# A nanobody against the proline loop of Spi-C

A proline sits at the end of a short run of alternating alanines and prolines, in a loop that offers a binder rings and methyl groups with little polar chemistry. That loop belongs to our target, the transcription factor Spi-C from the fish group Percomorphaceae, and the binder we will follow is a nanobody.

Here is the target: GRRLRLFHFLFEMLQDPSMAHCLSWAPAPPGVFSFSSRNKDQVAALWGQRKGNKRPMTYQKMSRALRNYARSGHIFKVKKKLTYQFSRDTLTSLQKGHG

And here is the starting nanobody: EVQLVESGGGLVQPGGSLRLSCAASGFTFSDYLMSWVRQAPGKGLEWIGTILSEGVTFYNPSLKSLVTISRDNSKNTLYLQMNSLRAEDTATYYCAAFGGTPGGSYSDDMSYWGQGTTVTVSS

Structure prediction before any mutation:
Amino acid sequence: GRRLRLFHFLFEMLQDPSMAHCLSWAPAPPGVFSFSSRNKDQVAALWGQRKGNKRPMTYQKMSRALRNYARSGHIFKVKKKLTYQFSRDTLTSLQKGHG
Amino acid sequence: EVQLVESGGGLVQPGGSLRLSCAASGFTFSDYLMSWVRQAPGKGLEWIGTILSEGVTFYNPSLKSLVTISRDNSKNTLYLQMNSLRAEDTATYYCAAFGGTPGGSYSDDMSYWGQGTTVTVSS
């Protein structure tokens, strides 16, 4: 399989109802999602575990990676606290990737 | 001129099913990403799901088992099938169309919204 990417992981979490207390989709526009301020470090910890990190990942470290995605065009930071948006092309690719 | 007109709302008993339609005009329907969004009385907007221009869908995971979104590009129409309806599904249901910049993300600045159709789930 391909190397696990953060945006794949986040999309997987957003499709999982048991993770709704940690991150969730905004009502509009499509692809916008937010982390819970209280539970955001739980998402980072799970991501660190999936990567095989020896030390716990923090939201601060994960959010730095998210902001770096703006250069690759996968995820953009939205002008709201803890809120990001998948790019159009990435959202399309994630939905098709299992067909 | 862009128009999105929802229809098919009404009164339905708990456990019932309902199919909503959204007729679109004034833009190239197949180029736009289409969403259903609802607003229960006194509540904020809740995203139901989105269908991409090529027909692939993704849903609010809390509603996924209850809803199906489809589109018919030959009729410029978006559909929402709802099953096993409950009183908490009482809401105004909106369709919305989203464009975006090439290589960017979808934006509220390039969106169109219908006026909504009301669904009431009551015995």

Every structure and outcome here reflects a computer model's view of the interface, and none was measured in a laboratory. Numbering runs sequentially along each chain, without an antibody numbering scheme. Substitutions always refer to the binder, and each variant was built on the best design so far.

## The proline loop and its neighbours

In the starting model, the binder's Phe98, in CDR3, lay against target Ala28, Pro29 and Pro30. Other CDR3 residues reached target Phe76, Gln85 and Arg88, while CDR2 covered target Trp25 and the helix carrying Leu91 and Gln95.

We begin with Phe98Tyr and Tyr106Leu, a variant predicted to bind more weakly than the start. The binder's Tyr106 had lain against target Arg88 and hydrogen-bonded to it. The variant had no reliable pose, so we cannot separate the cost of adding a hydroxyl beside the nonpolar loop from that of removing the ring near the arginine.

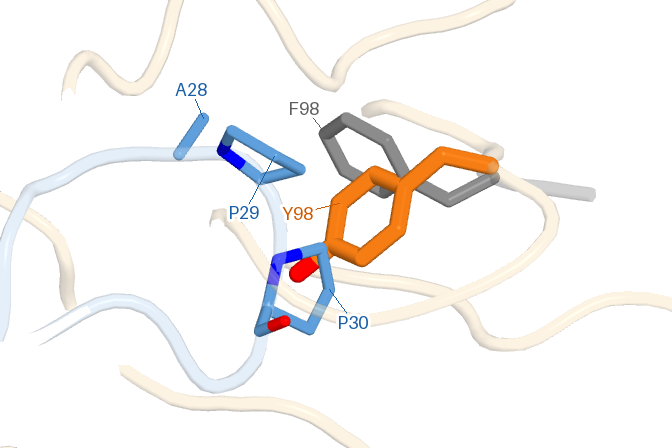
Phe98Tyr is overlaid on the earlier pose beside target Ala28, Pro29 and Pro30, with the old side chain gray, the new one orange and the target blue. Dashes in these pictures mark polar contacts in a single prediction; some don't hold up in repeat predictions, and the text doesn't count them.

For Phe58Tyr, in CDR2, the direction of predicted binding was downward. The phenylalanine had rested on target Trp25, Leu91 and Gln95, and the variant could not be placed with confidence. Perhaps this largely hydrophobic patch had no room for an extra hydroxyl.

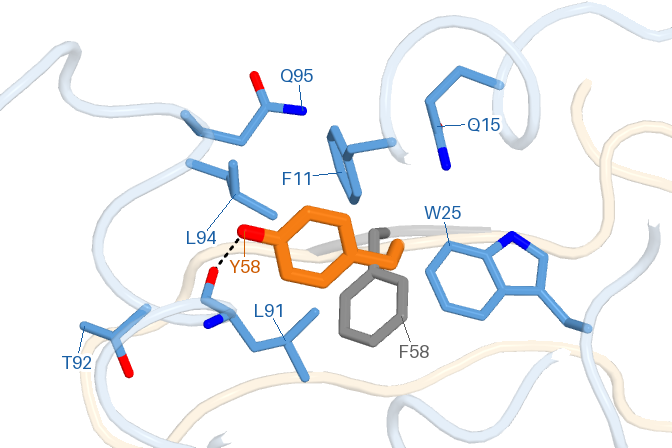
Phe58Tyr is shown among target Phe11, Trp25, Leu91 and Gln95.

The computed effect of Tyr106Glu was neutral, and the start was retained. Glutamate gave up the tyrosine's contacts with target Gln85 and Arg88 and only grazed target Lys79. Binder Gly104 and Ser105 lost contacts too, while binder Asp31 gained a backbone hydrogen bond to target Arg88, which may have compensated.

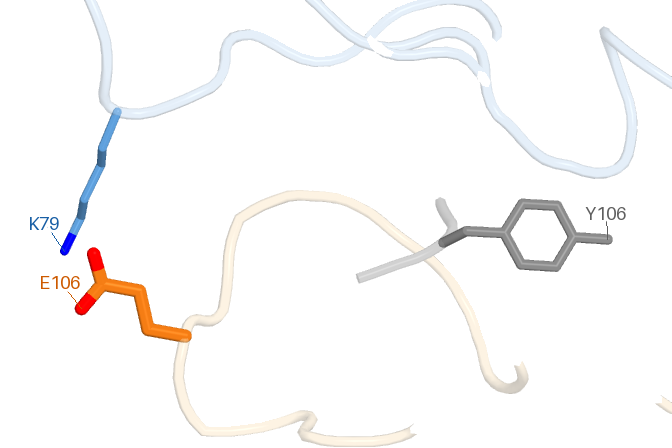
Tyr106Glu appears near target Lys79, with the old binder overlaid on the new pose.

With Val56Thr and Tyr106Ile introduced, predicted affinity fell. The valine, in CDR2, had touched target Gln95, and the tyrosine had held target Arg88. The first substitution added polarity and the second removed it, but without a dependable pose neither can be singled out.

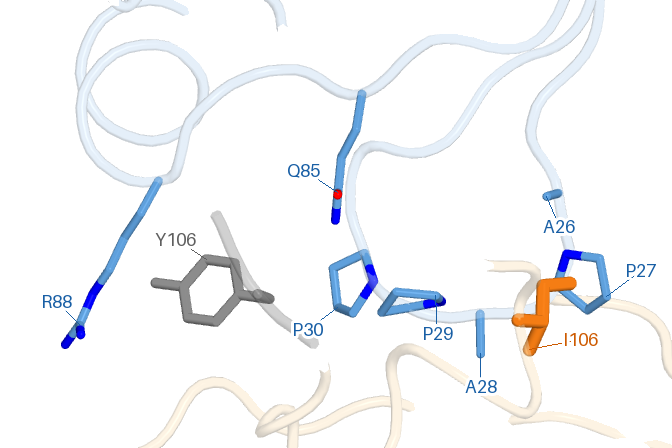
Tyr106Ile is overlaid on the earlier pose near target Pro30, Gln85 and Arg88.

Against the start, the Asp31Trp and Ser105Ile variant lost on modelled affinity. The aspartate, in CDR1, had just brushed target Arg88, and the serine had rested on target Phe76. Both replacements were bulkier, so crowding is possible, though the complex was too uncertain to show it.

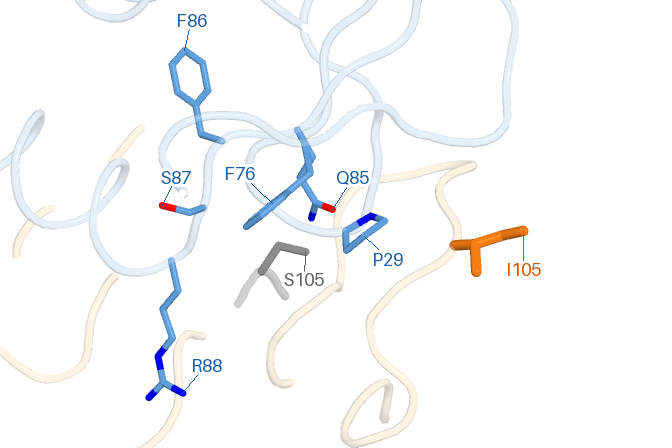
Ser105Ile is overlaid on the earlier pose near target Phe76, Gln85 and Arg88.

The variant combining Leu33Asn, Thr50Lys and Leu52His was expected to bind less well than the start. Binder Leu33, in CDR1, and Thr50, in CDR2, had both met target Pro30, while binder Leu52 lay along target Thr92 and Gln95. No convincing pose emerged, and more polar or charged groups may have suited these packing roles poorly.

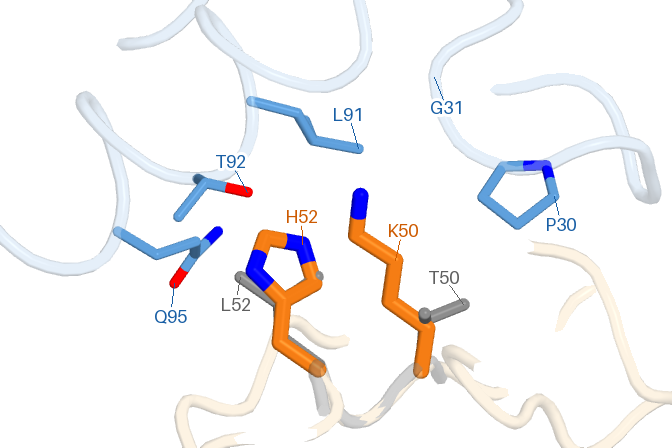
Thr50Lys and Leu52His are overlaid on the earlier pose by target Pro30, Thr92 and Gln95.

For Phe98Ile alone, predicted binding moved downward. The phenyl ring had spanned target Ala28, Pro29 and Pro30, and its replacement left the binder's placement uncertain. Aromatic faces stack well on proline rings, an interaction that isoleucine cannot reproduce.

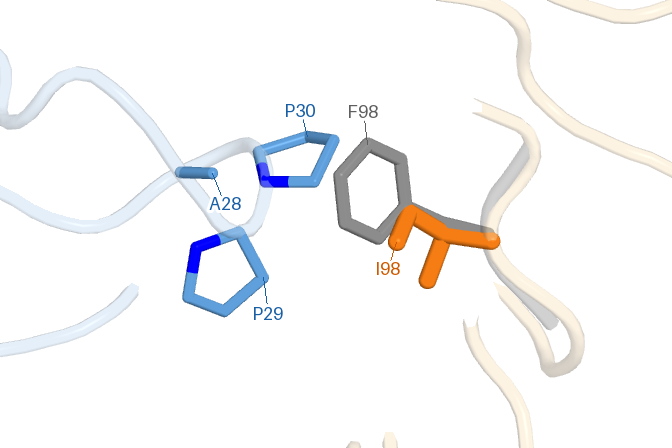
Phe98Ile is overlaid on the earlier pose against target Ala28, Pro29 and Pro30.

The joint effect of Leu52Phe, Phe98Leu and Ser105Asp was a reduction in computed binding. These substitutions altered contacts with the target's helix, proline loop and Phe76, respectively. Losing the ring at binder position 98 is a plausible cause, but there was no trustworthy structure to check.

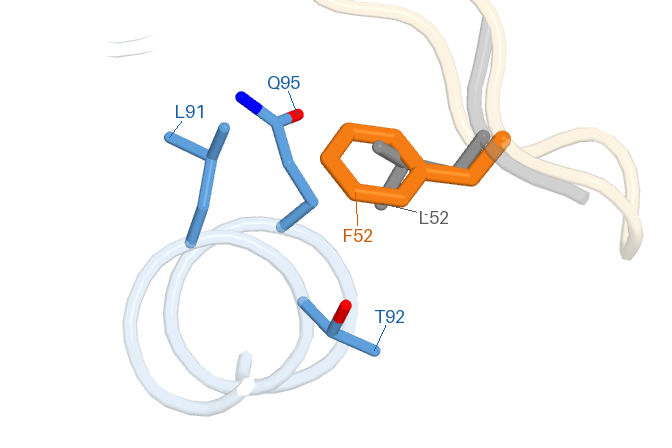
Leu52Phe is overlaid on the earlier pose beside target Leu91, Thr92 and Gln95.

With Phe98Val introduced, modelled affinity dropped. The binder found no settled position, and valine was presumably too short to cover the stretch from target Ala28 to Pro30 as phenylalanine had.

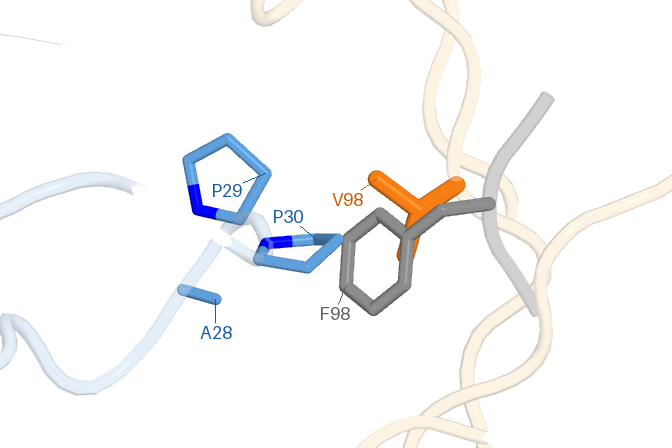
Phe98Val is shown facing target Ala28, Pro29 and Pro30.

## CDR2 and the target's helices

The Asp31Ile, Val56Ala and Tyr59Arg variant tied with the start on predicted affinity and was set aside. Binder Ile31 made a backbone hydrogen bond to target Arg88. The alanine lost valine's contact with target Gln95, and the arginine lost tyrosine's faint touch on target Gln15 and Trp25. Either these contacts mattered little or the changes cancelled.

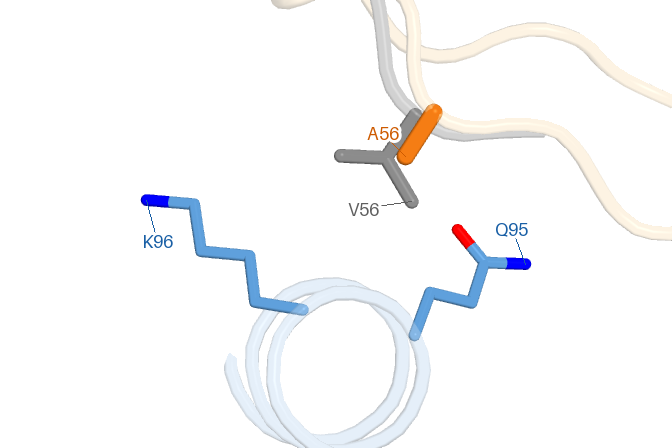
Val56Ala is shown beside target Gln95 and Lys96.

The Phe58Leu variant was predicted to bind far more strongly than the start, and it became the best design so far. Leucine kept target Trp25 and Leu91 but exchanged target Gln95 for Phe11, giving it a wholly hydrophobic set of partners. Binder Leu52 now reached target Leu91, and binder Asp31 gained a backbone hydrogen bond to target Arg88. Recall that tyrosine at position 58 had fared worse than phenylalanine. Together, the results suggest a snug pocket where a smaller nonpolar side chain let CDR2 settle more closely.

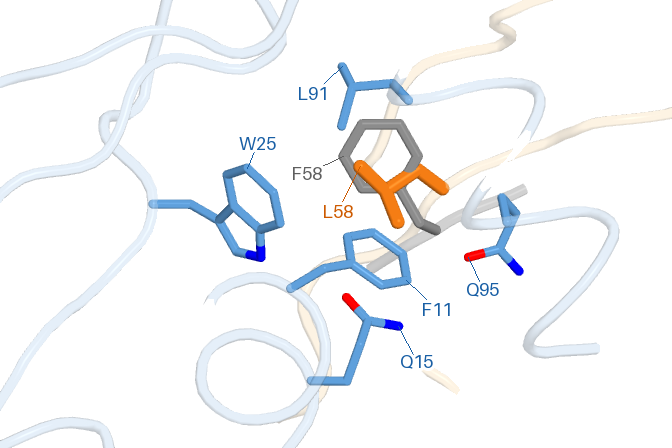
Phe58Leu is shown among target Phe11, Trp25, Leu91 and Gln95.

## CDR3 and the surface around target Arg88

For Gly103Ser with Tyr106Ala, predicted binding moved upward, and both were carried forward. Serine, like glycine, only skimmed the target. Alanine gave up the packing on target Arg88, kept the backbone hydrogen bond to target Gln85 and met target Pro30. Nearby, binder Gly100 gained a backbone hydrogen bond to target Arg88, and binder Ser105 packed against and hydrogen-bonded to target Gln85. Removing the large ring may have let CDR3 reseat, although neither substitution was tested alone.

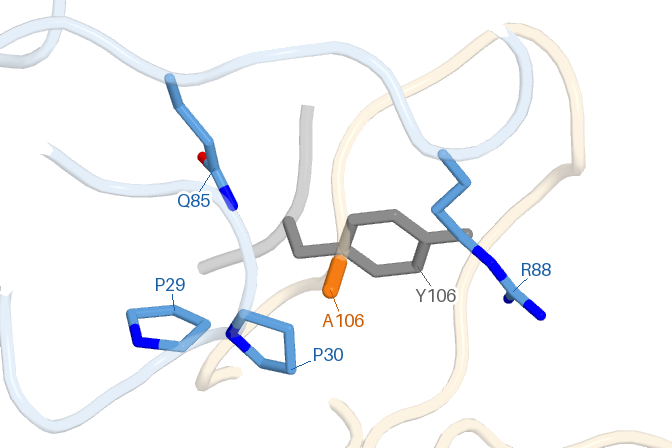
Tyr106Ala is shown with target Pro29, Pro30, Gln85 and Arg88.

The modelled effect of Gly100Tyr, Ser105Pro and Ala106Ile was an improvement on the best design so far, and all three were kept. The tyrosine both hydrogen-bonded to target Arg88 and lay against it. The isoleucine added packing on that arginine while retaining target Pro30 and Gln85, and the proline stayed on target Phe76 but let go of Gln85. Backbone hydrogen bonds to target Arg88 were lost from binder Asp31 and Gly104, and one was gained from binder Leu52. Enclosing the arginine and stiffening CDR3 could both have helped, so the credit belongs to the set.

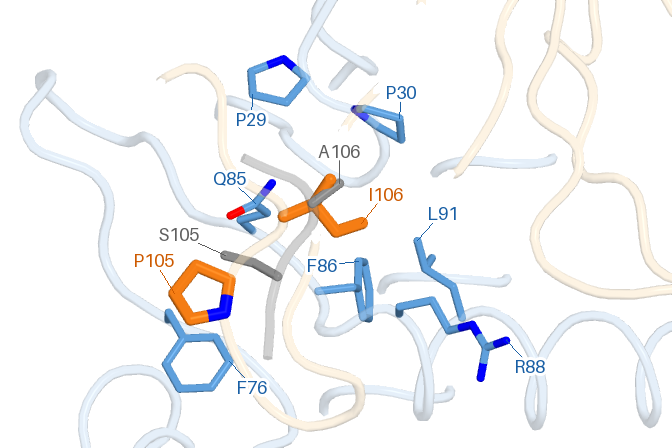
Ala106Ile and Ser105Pro are shown with target Pro30, Phe76, Gln85 and Arg88.

With Ser103His introduced, predicted affinity held steady, and serine stayed. It had lightly touched target Gly73, Phe76, Ser87 and Asp89, whereas histidine brushed only Phe76. This side chain seemed to contribute little either way.

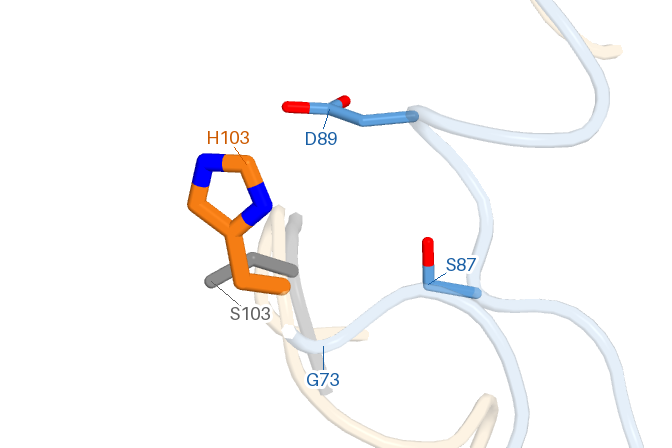
Ser103His is shown near target Gly73, Ser87 and Asp89.

Against the best design so far, the Leu52Asp, Thr57Asn and Ser103Arg variant lost heavily on computed affinity. Aspartate gave up leucine's packing on target Leu91 and its backbone hydrogen bond to target Arg88, while the new arginine remained peripheral. There were gains, including a backbone hydrogen bond from binder Asn57 to target Gln95 and a salt bridge from binder Glu54 to target Lys96. Placing a charge beside a hydrophobic patch may have outweighed them, though that substitution was not isolated.

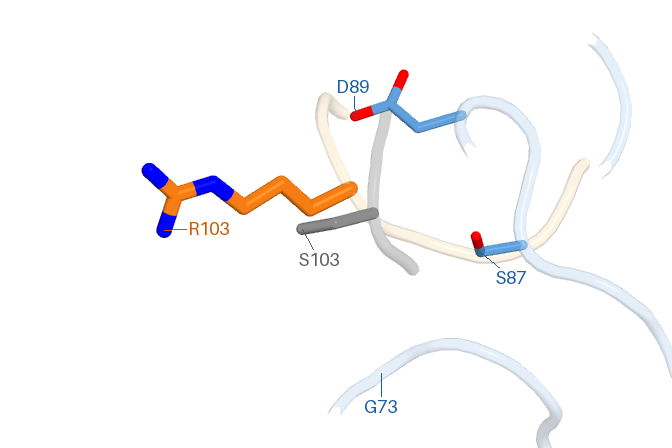
Ser103Arg is shown near target Gly73, Ser87 and Asp89.

The Pro102Tyr, Pro105Val and Ile106Leu variant was expected to bind more weakly than the best design so far. Binder Pro102 had shared a hydrogen bond between backbones with target Asp89, but tyrosine made no lasting contact. Valine still met target Phe76, while leucine kept target Pro30 and lost Arg88 and Gln85. Replacing two prolines may also have loosened CDR3.

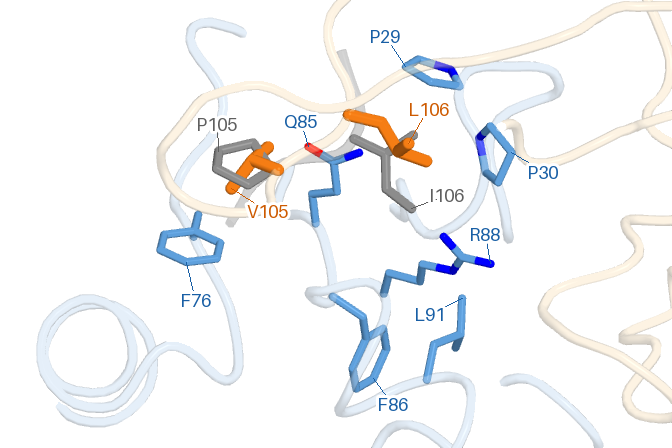
Ile106Leu and Pro105Val are shown with target Pro30, Phe76, Gln85 and Arg88.

## Where the base of CDR3 meets the proline loop

For Phe98Leu with Tyr100Gln, predicted binding went sharply downward. The pair removed one aromatic ring from the target's proline loop and another from target Arg88. No credible pose remained, and either loss could have contributed.

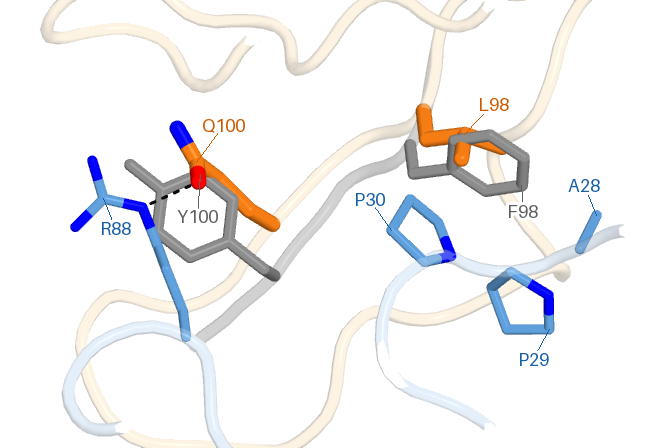
Phe98Leu and Tyr100Gln are shown with target Ala28, Pro29, Pro30 and Arg88.

The effect of Phe98Ile, now made on the best design so far, was a large reduction in computed binding. This time we had a structure to inspect: isoleucine kept target Pro30 but lost Ala28 and Pro29. That supports the idea that the breadth of the ring mattered.

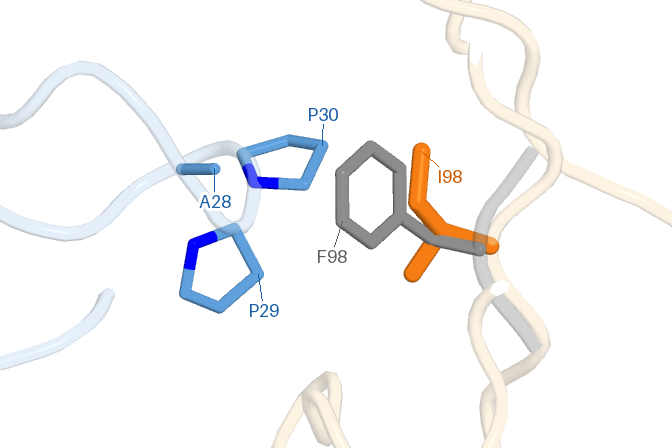
Phe98Ile is shown against target Ala28, Pro29 and Pro30.

With Phe98Met introduced, predicted affinity fell steeply. Where phenylalanine had covered the target's proline loop, methionine yielded no well-defined complex. A long, flexible hydrophobic chain was apparently no substitute for a flat ring.

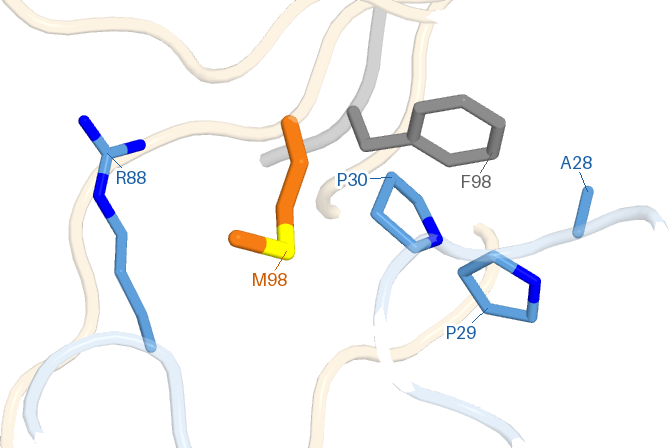
Phe98Met is shown beside target Ala28, Pro29 and Pro30.

## The whole interface

The best design overall carried Phe58Leu, Gly100Tyr, Gly103Ser, Ser105Pro and Tyr106Ile. It was predicted to bind far better than the start, with a confidently modelled interface.

Here is its sequence: EVQLVESGGGLVQPGGSLRLSCAASGFTFSDYLMSWVRQAPGKGLEWIGTILSEGVTLYNPSLKSLVTISRDNSKNTLYLQMNSLRAEDTATYYCAAFGYTPSGPISDDMSYWGQGTTVTVSS

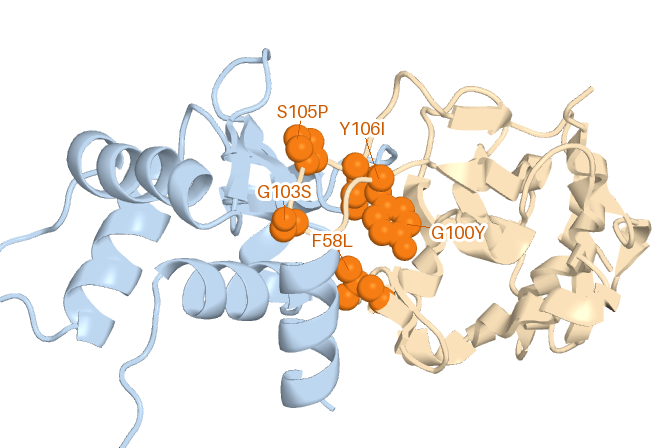
The final complex is shown with the target pale blue, the binder pale orange and the side chains that differ from the start as orange spheres.

So what does Spi-C want from a binder? The predictions favored phenylalanine at binder position 98, spread across target Ala28, Pro29 and Pro30, and leucine at binder position 58, fitted against target Phe11, Trp25 and Leu91. The unchanged framework residues Leu45, Trp47 and Trp113 of the binder completed the packing around the proline loop.

Around target Arg88, they favored a combination of binder residues: an aromatic hydrogen-bonding side chain at 100, a branched hydrophobic isoleucine at 106, prolines at 102 and 105, and a leucine at 52 that also reached target Leu91. That evidence came mostly from grouped substitutions, so it supports the arrangement more firmly than any one member. Binder position 103 accepted either serine or histidine.

The predictions argued most clearly against an aliphatic side chain at binder position 98 or a large aromatic one at 58, and more tentatively against a charge at 52. They favored matching the shape of each hydrophobic side chain to its site, with a flat ring on the prolines and a compact leucine in the pocket.